A methionine, nonpolar among mostly polar neighbours, marked the largely helical site on the target, an HPt domain-containing protein from Nitrospira. All structures and binding outcomes here were computed, and none was measured experimentally.

Target: MMHHHAEPGSDKIPVRIDSSLEAIIPGFLANRQRDLTTIESCLKQGDLNTIRMLGHRMKGDGGGYGFDQISVIGDQLERAAMAHNLSALQDHLKGLKDFLARVEIVYIH

Starting nanobody: QVQLQESGGGLVQAGGSLKLSCTASGLTFSVYGMGWFRQIARKKREFVASISSDGGSTNYLDSVKGRFIISRDDAKNTLYLQMNSLKPEDTAVYYCAAALLYGPTRSAAEYDYWGQGTQVTVSS

Structure prediction before any mutation:
């Protein structure tokens, strides 16, 4: 049985963004990379409250920039932190890392 | 259960120096940006200084720039404010504050956690 991505580019996650936001998207994504590092540190330290706060903020910020998947991951992190569900937190953190590694911005208009 | 506790305040003559400390517990200190604010009786809290979580960016109120030095020691979960060339107008209660910020900010509203304050009195 074979299932494989056909091309290196087929592993990308396209996100369509209005070209009017082009100047701010690199900074937005850089802040998400910083959030990833922060959450990794907090998880190692058992600081679930900081993860909940970042998840809540990420949930709101994602929608404002057109990154629906960031908002979904933020909600997942917030909920898992509130539930003290370490296994779910690890899964969602992996999801965030994977998304940020694979996202490809397609500016439209 | 986040706690910020200031220490090092006191009475000092004009032209003197003090070093304030703020010890944090209940948070991952290395990921928090930190700031110092001060409050003179019945006035709004005034921004004094801030430092980014990685220590690479600092910001100062113009009137303290060159006299005050903010620093942090993440191994000790401690924020510092070295105050030199103190003036009577520096008399205030000094507060430590913490926030998850991407850069320093002067706005008290952006800080999530606050200490109880330490009194600094500068006599002429």
């Amino acid at each position: 049985m074979m299932h494989h991505h056909a091309e290196p580019g087929s592993d990308k996650i396209p996100v369509r963004i209005d070209s009017s936001l082009e100047a701010i998207i690199p900074g937005f994504l850089a802040n998400r990379q910083r959030d990833l590092t922060t959450i990794e540190s907090c998880l190692k330290q058992g600081d679930l409250n900081t993860i909940r706060m970042l998840g809540h903020r990420m949930k709101g910020d994602g929608g404002g920039y057109g990154f629906d998947q960031i908002s979904v991951i933020g909600d997942q992190l917030e909920r898992a932190a509130m539930a003290h569900n370490l296994s779910a937190l690890q899964d969602h953190l992996k999801g965030l890392k994977d998304f940020l590694a694979r996202v490809e911005i397609v500016y439209i208009h | 259960q986040v706690q910020l506790q200031e220490s090092g305040g006191g009475l000092v003559q004009a032209g003197g120096s003090l070093k304030l400390s703020c010890t944090a517990s209940g948070l991952t200190f290395s990921v928090y940006g930190m700031g110092w604010f001060r409050q003179i009786a019945r006035k709004k809290r005034e921004f004094v200084a801030s430092i980014s979580s990685d220590g690479g960016s600092t910001n100062y109120l113009d009137s303290v720039k060159g006299r005050f030095i903010i620093s942090r020691d993440d191994a000790k979960n401690t924020l510092y404010l070295q105050m030199n060339s103190l003036k009577p107008e520096d008399t205030a209660v000094y507060y430590c504050a913490a926030a998850l910020l991407y850069g320093p900010t002067r706005s008290a509203a952006e800080y999530d956690y606050w200490g109880q304050g330490t009194q600094v009195t500068v006599s002429s």

Numbering is sequential along each chain, and all mutations were in the binder. In the starting design, the first lead, CDR1 met target Thr38, Asp47 and Thr50, while CDR3 covered target Met53 and Leu54 and reached Arg34, Asp35 and Arg57.

## Trial 1

Introducing Val31Leu, Tyr102Leu and Ser107Asn was predicted to lower binding sharply. Binder Val31 had rested against target Thr38, and binder Tyr102 had hydrogen-bonded to target Arg32, Asp35 and Arg57. The variant could not be placed reliably on the target.

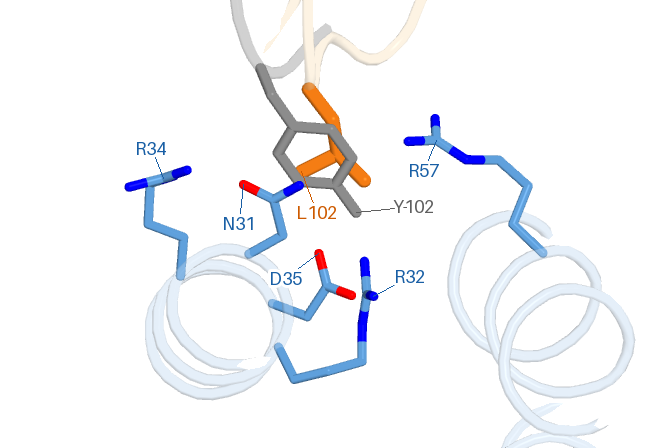
Tyr102Leu, with the old side chain gray, the new one orange, and target Asn31, Arg32, Arg34, Asp35 and Arg57 blue. Here and below, any dashes link polar atoms that lie close in one sampled model; the text follows the consensus of the predictions, so the two can differ.

## Trial 2

Tyr102Leu alone gave a far worse predicted binder, again without a dependable pose. Leucine lacks the ring and hydroxyl that probably suited this polar patch, a loss sufficient to account for the previous result.

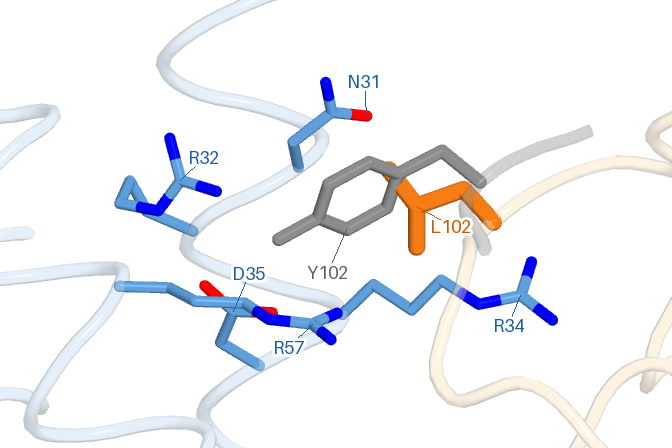
Tyr102Leu beside target Asn31, Arg32, Arg34, Asp35 and Arg57.

## Trial 3

After Leu101Asn, the modelled interface was plausibly more stable, and the variant became the current lead. This CDR3 leucine had made no lasting contact, and asparagine only grazed target Arg57. In the new model, however, binder Tyr102 hydrogen-bonded to target Asp35 and Thr38, and binder Asp112 formed a salt bridge with target Arg57, suggesting an indirect effect on the loop.

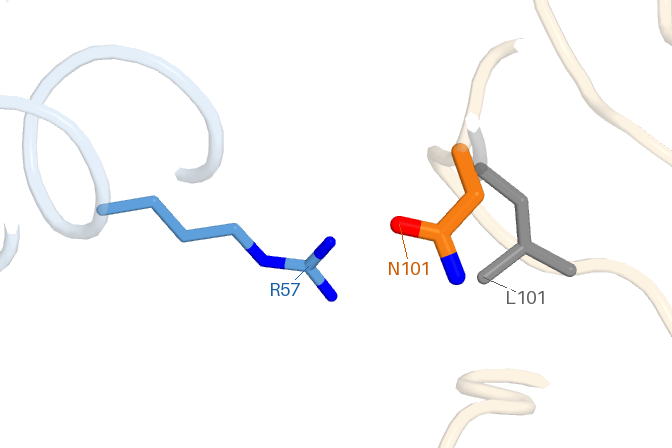
Leu101Asn near target Arg57.

## Trial 4

Gly26Thr, Leu100Phe and Tyr102Phe amounted to a large loss in predicted binding, with no reliable pose. Binder Leu100 had nestled against target Thr50, Met53 and Leu54, where phenylalanine may have been too bulky. Tyr102Phe also removed the hydroxyl that bonded to target Asp35 and Thr38, and the effects could not be separated.

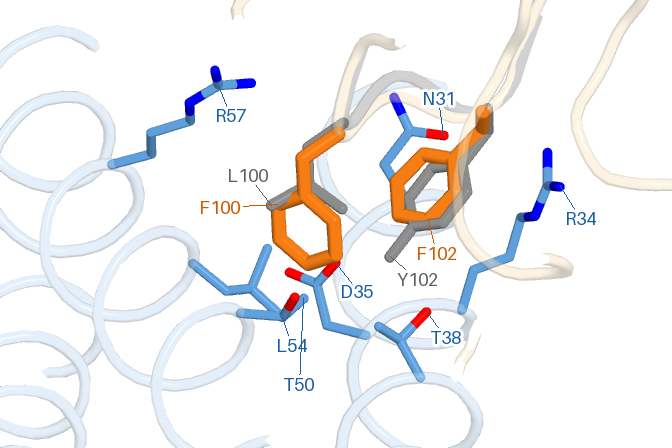
Leu100Phe and Tyr102Phe laid onto the earlier pose, near target Asp35, Thr38, Thr50 and Leu54.

## Trial 5

Introducing Asn101Asp, Tyr102Lys and Asp112Pro greatly lowered computed binding, and no convincing complex emerged. Proline removed the carboxylate paired with target Arg57, while lysine put a positive charge where the tyrosine had lain against target Arg34. Either could have contributed.

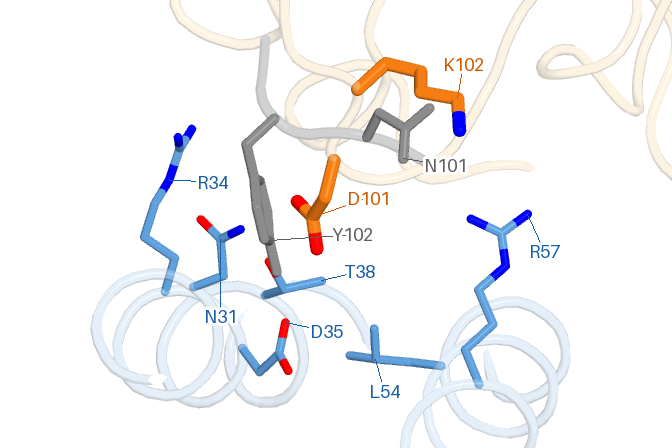
Tyr102Lys and Asn101Asp laid onto the earlier pose, near target Arg34, Asp35 and Arg57.

## Trial 6

After Val31Leu, Tyr32Ser and Leu100Ile, the interface was predicted to be far less stable, and its geometry was uncertain. Binder Tyr32 had both touched and hydrogen-bonded to target Thr50, which serine was probably too short to reach. Isoleucine, branching nearer the backbone than leucine, may also have fitted target Met53 and Leu54 poorly.

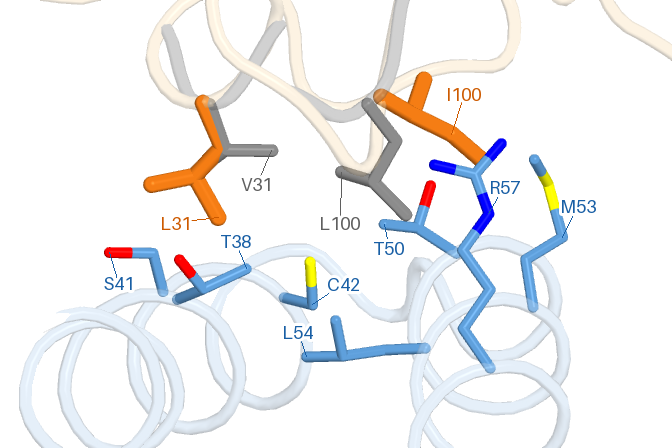
Leu100Ile and Val31Leu laid onto the earlier pose, near target Thr38, Met53 and Leu54.

## Trial 7

Asp112Lys with Tyr113Asn produced a far worse predicted binder. Binder Lys112 still leaned on target Met53, but the salt bridge to target Arg57 was gone, plausibly replaced by repulsion. The smaller binder Asn113 kept neither the tyrosine's hydrogen bond to target Asn49 nor its contact with target Met53.

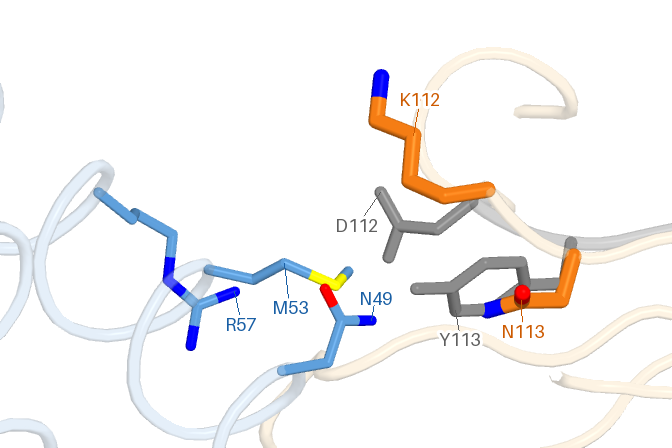
Asp112Lys and Tyr113Asn beside target Asn49, Met53 and Arg57.

## Trial 8

Leu27Phe with Ser107Pro counted as a gain for predicted binding, and both entered the current lead. Binder position 27 only brushed target Asp47 before and after, and position 107 made no consistent contact. The contacts did not explain the gain, although either mutation might have steadied its loop.

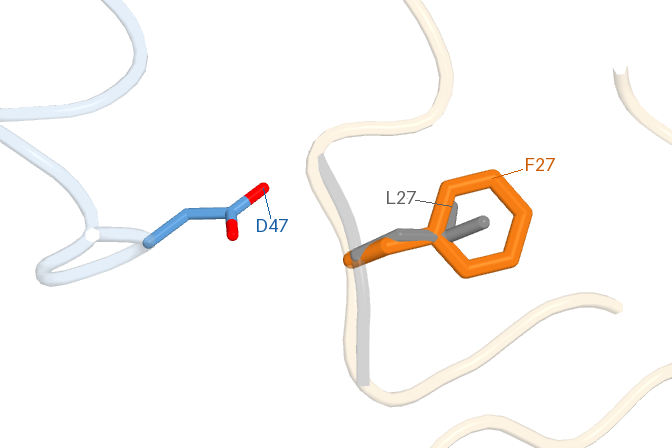
Leu27Phe near target Asp47.

## Trial 9

Introducing Thr28Trp was predicted to weaken binding severely. In CDR1, Thr28 had fitted against target Cys42 and Gln45 and hydrogen-bonded through both backbone and side chain to Asp47, in a target loop. Tryptophan left no trustworthy pose, probably because it added bulk and removed the hydroxyl.

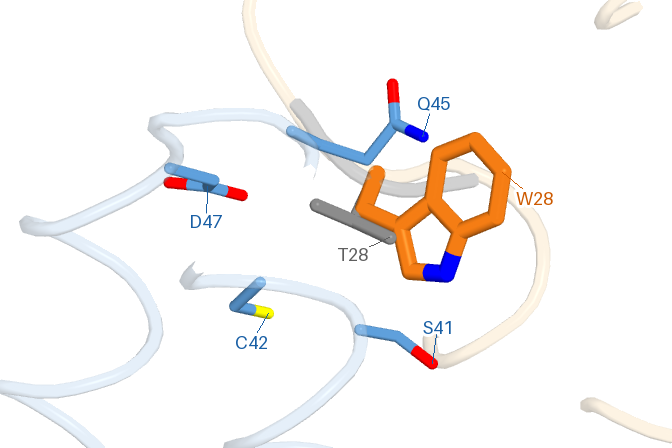
Thr28Trp beside target Ser41, Cys42, Gln45 and Asp47.

## Trial 10

Ala108Pro with Ala109Ser brought essentially no change in predicted binding, and the current lead was kept. Neither CDR3 position engaged the target steadily before or after, which may explain the tolerance.

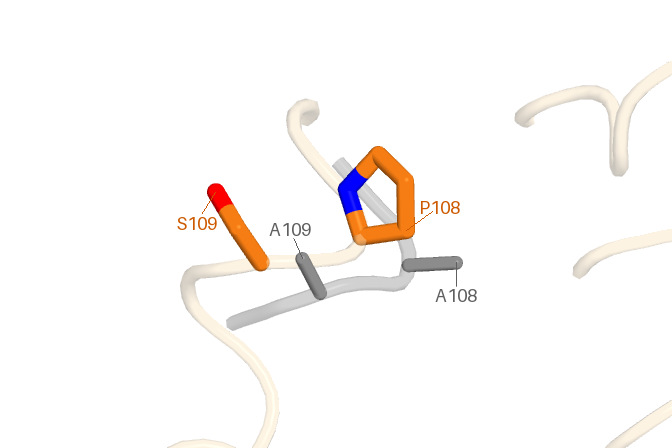
Ala108Pro and Ala109Ser, with no target residue close enough to draw.

## Trial 11

After Val31His, Tyr32Glu and Tyr102Arg, the modelled interface was plausibly much less stable, with no credible pose. The CDR1 mutations replaced side chains that had rested on target Thr38 and Thr50 with more polar ones. Binder Arg102 may additionally have been repelled by target Arg34.

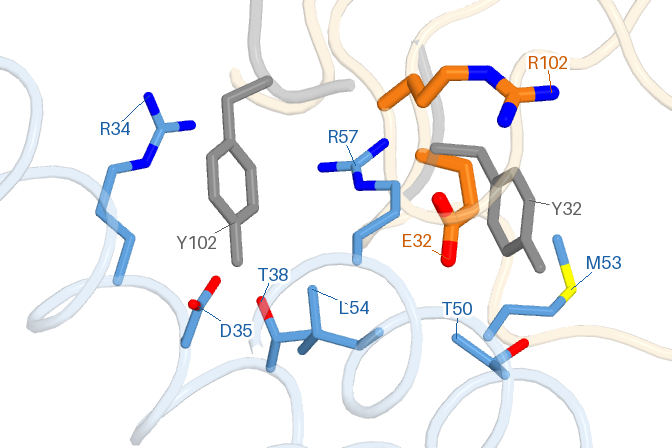
Tyr102Arg and Tyr32Glu laid onto the earlier pose, near target Arg34, Asp35 and Thr50.

## Trial 12

Tyr102Asp represented a large loss for computed binding. The aspartate touched target Arg34 and formed a salt bridge with it, but gave up the contact with target Asn31 and the hydrogen bonds to target Asp35 and Thr38. Charge pairing apparently could not replace the tyrosine's reach and surface.

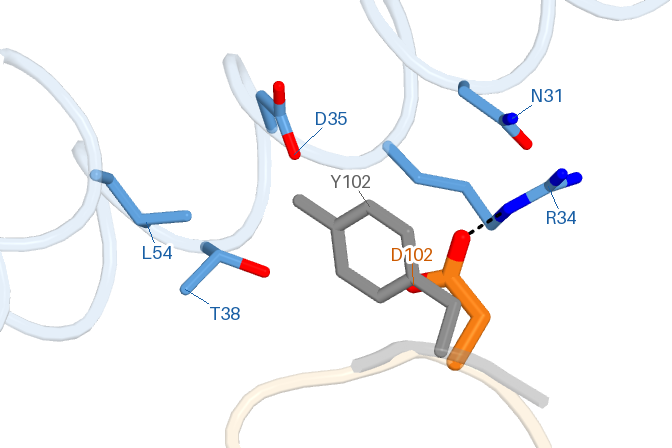
Tyr102Asp beside target Asn31, Arg34, Asp35 and Thr38.

## Trial 13

Introducing Val31Pro, Leu100Ile and Tyr113Ile cut predicted binding steeply and left the pose unresolved. Binder Ile113 had no hydroxyl to offer target Asn49, and proline may have distorted CDR1 beside target Thr38. Leu100Ile again reshaped the side chain that had met target Met53 and Leu54, but its own share remained unknown.

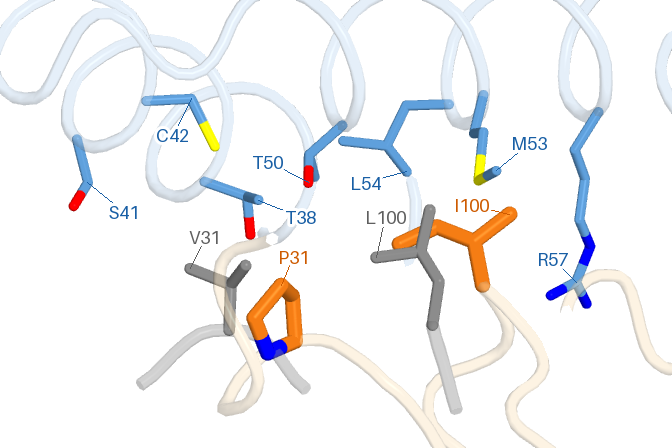
Leu100Ile and Val31Pro near target Thr38, Thr50, Met53 and Leu54.

## Trial 14

Gly33Ala, Gly56Ser and Ala109Ser yielded a better predicted binder, which became the current lead. None of these positions, one in each CDR, held a steady target contact before or after, so the contacts offered no explanation. Replacing flexible glycines may have helped set the loops' shape.

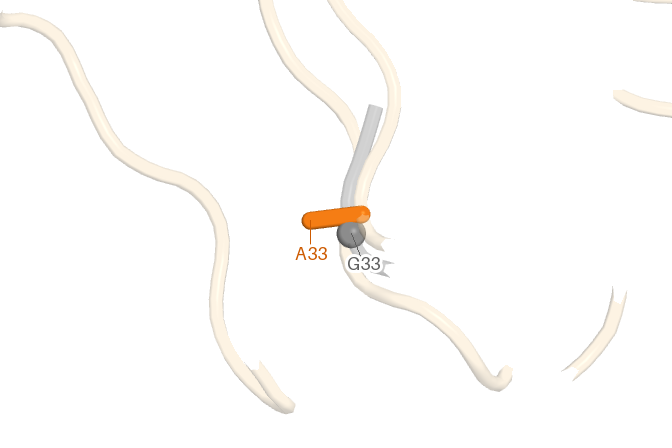
Gly33Ala, with no target residue close enough to draw.

## Trial 15

After the reversions Phe27Leu, Ser56Gly and Asn101Leu, the computed interface was plausibly less stable. Binder positions 27 and 101 still skimmed target Asp47 and Arg57, respectively, and position 56 still had no regular partner. With these contacts unchanged, the cause was probably indirect.

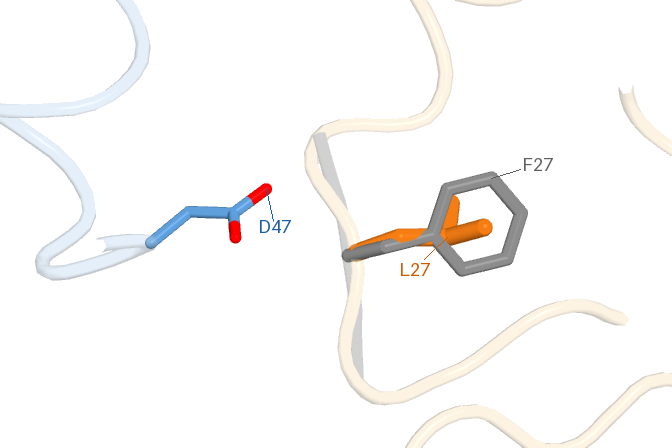
Phe27Leu near target Asp47.

## Trial 16

Phe27Val, Thr28His and Ser53Gln added up to a heavy loss for predicted binding, without a reliable pose. Binder Phe27 and Ser53 had been peripheral, whereas binder Thr28 had engaged target Cys42, Gln45 and Asp47 closely. Histidine may have fitted there poorly, as tryptophan seemed to, but it was not tested alone.

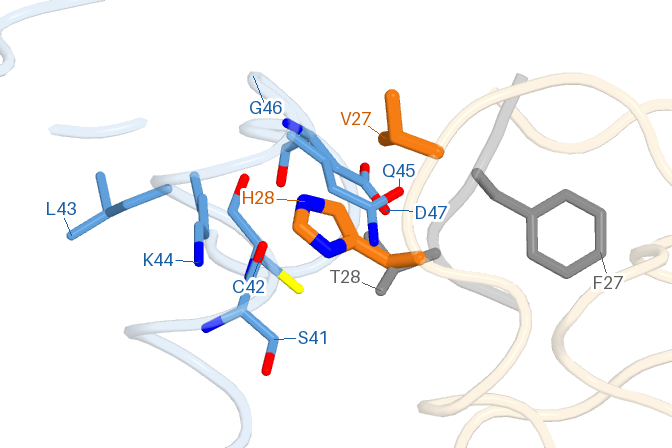
Thr28His and Phe27Val laid onto the earlier pose, near target Cys42, Gln45 and Asp47.

## Trial 17

Introducing Phe27His and Ser53Tyr was predicted to lower binding greatly, and no well-defined complex resulted. The old side chains had only grazed target Asp47 and Arg34, respectively, so lost contacts explained little. Histidine might have unsettled CDR1, or the large tyrosine in CDR2 might have crowded the interface.

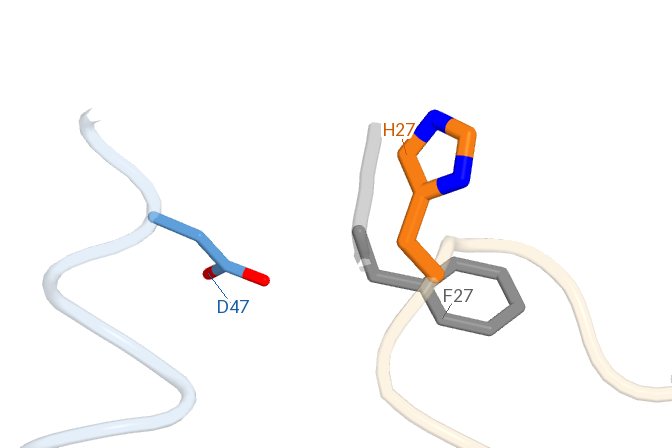
Phe27His near target Asp47.

## Trial 18

Tyr102Asp, repeated on the current lead, again made a far worse predicted binder. As before, a salt bridge to target Arg34 replaced the hydrogen bonds to target Asp35 and Thr38. The intervening mutations had apparently not eased the dependence on tyrosine.

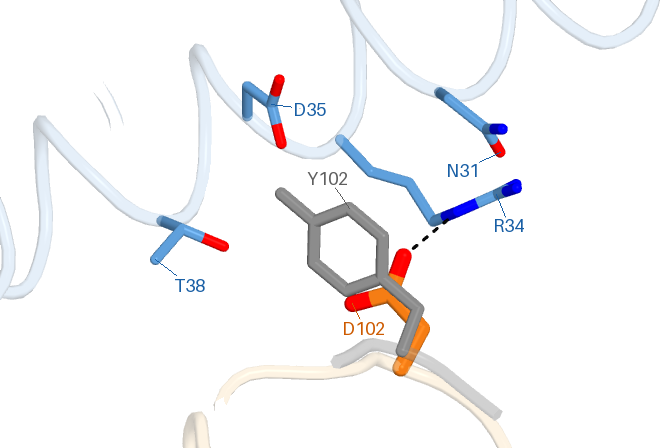
Tyr102Asp among target Asn31, Arg34, Asp35 and Thr38.

## The resulting design

The best design came from trial 14 and carried Leu27Phe, Gly33Ala, Gly56Ser, Leu101Asn, Ser107Pro and Ala109Ser. It was predicted to bind far better than the start, and its interface was modelled with confidence.

Final sequence: QVQLQESGGGLVQAGGSLKLSCTASGFTFSVYAMGWFRQIARKKREFVASISSDGSSTNYLDSVKGRFIISRDDAKNTLYLQMNSLKPEDTAVYYCAAALNYGPTRPASEYDYWGQGTQVTVSS

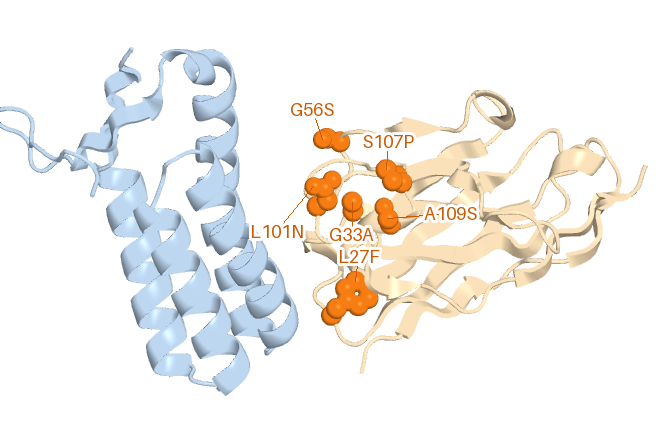
The final complex, with the target pale blue, the binder pale orange, and side chains that differ from the start as orange spheres.

The predictions favored keeping the main contact residues, and every gain came from mutations outside them. In CDR1, that meant small, hydroxyl-bearing Thr28 at target Asp47, compact Val31 on target Thr38, and aromatic Tyr32 bonded to target Thr50. In CDR3, it meant nonpolar Leu100 on target Thr50, Met53 and Leu54, acidic Asp112 against target Met53, and Tyr113 bonded to target Asn49. The salt bridge from binder Asp112 to target Arg57 did not persist in the final model.

The firmest evidence, from single mutations, concerned binder Thr28 and Tyr102, the latter lying against target Asn31 and Arg34 while hydrogen-bonding to target Asp35 and Thr38. The predictions disfavored bulk at binder position 28 and aliphatic or charged replacements at 102. On the weaker evidence of combined mutations, they also argued against reshaping binder Leu100, reversing the charge at 112, or removing the tyrosines at 32 and 113.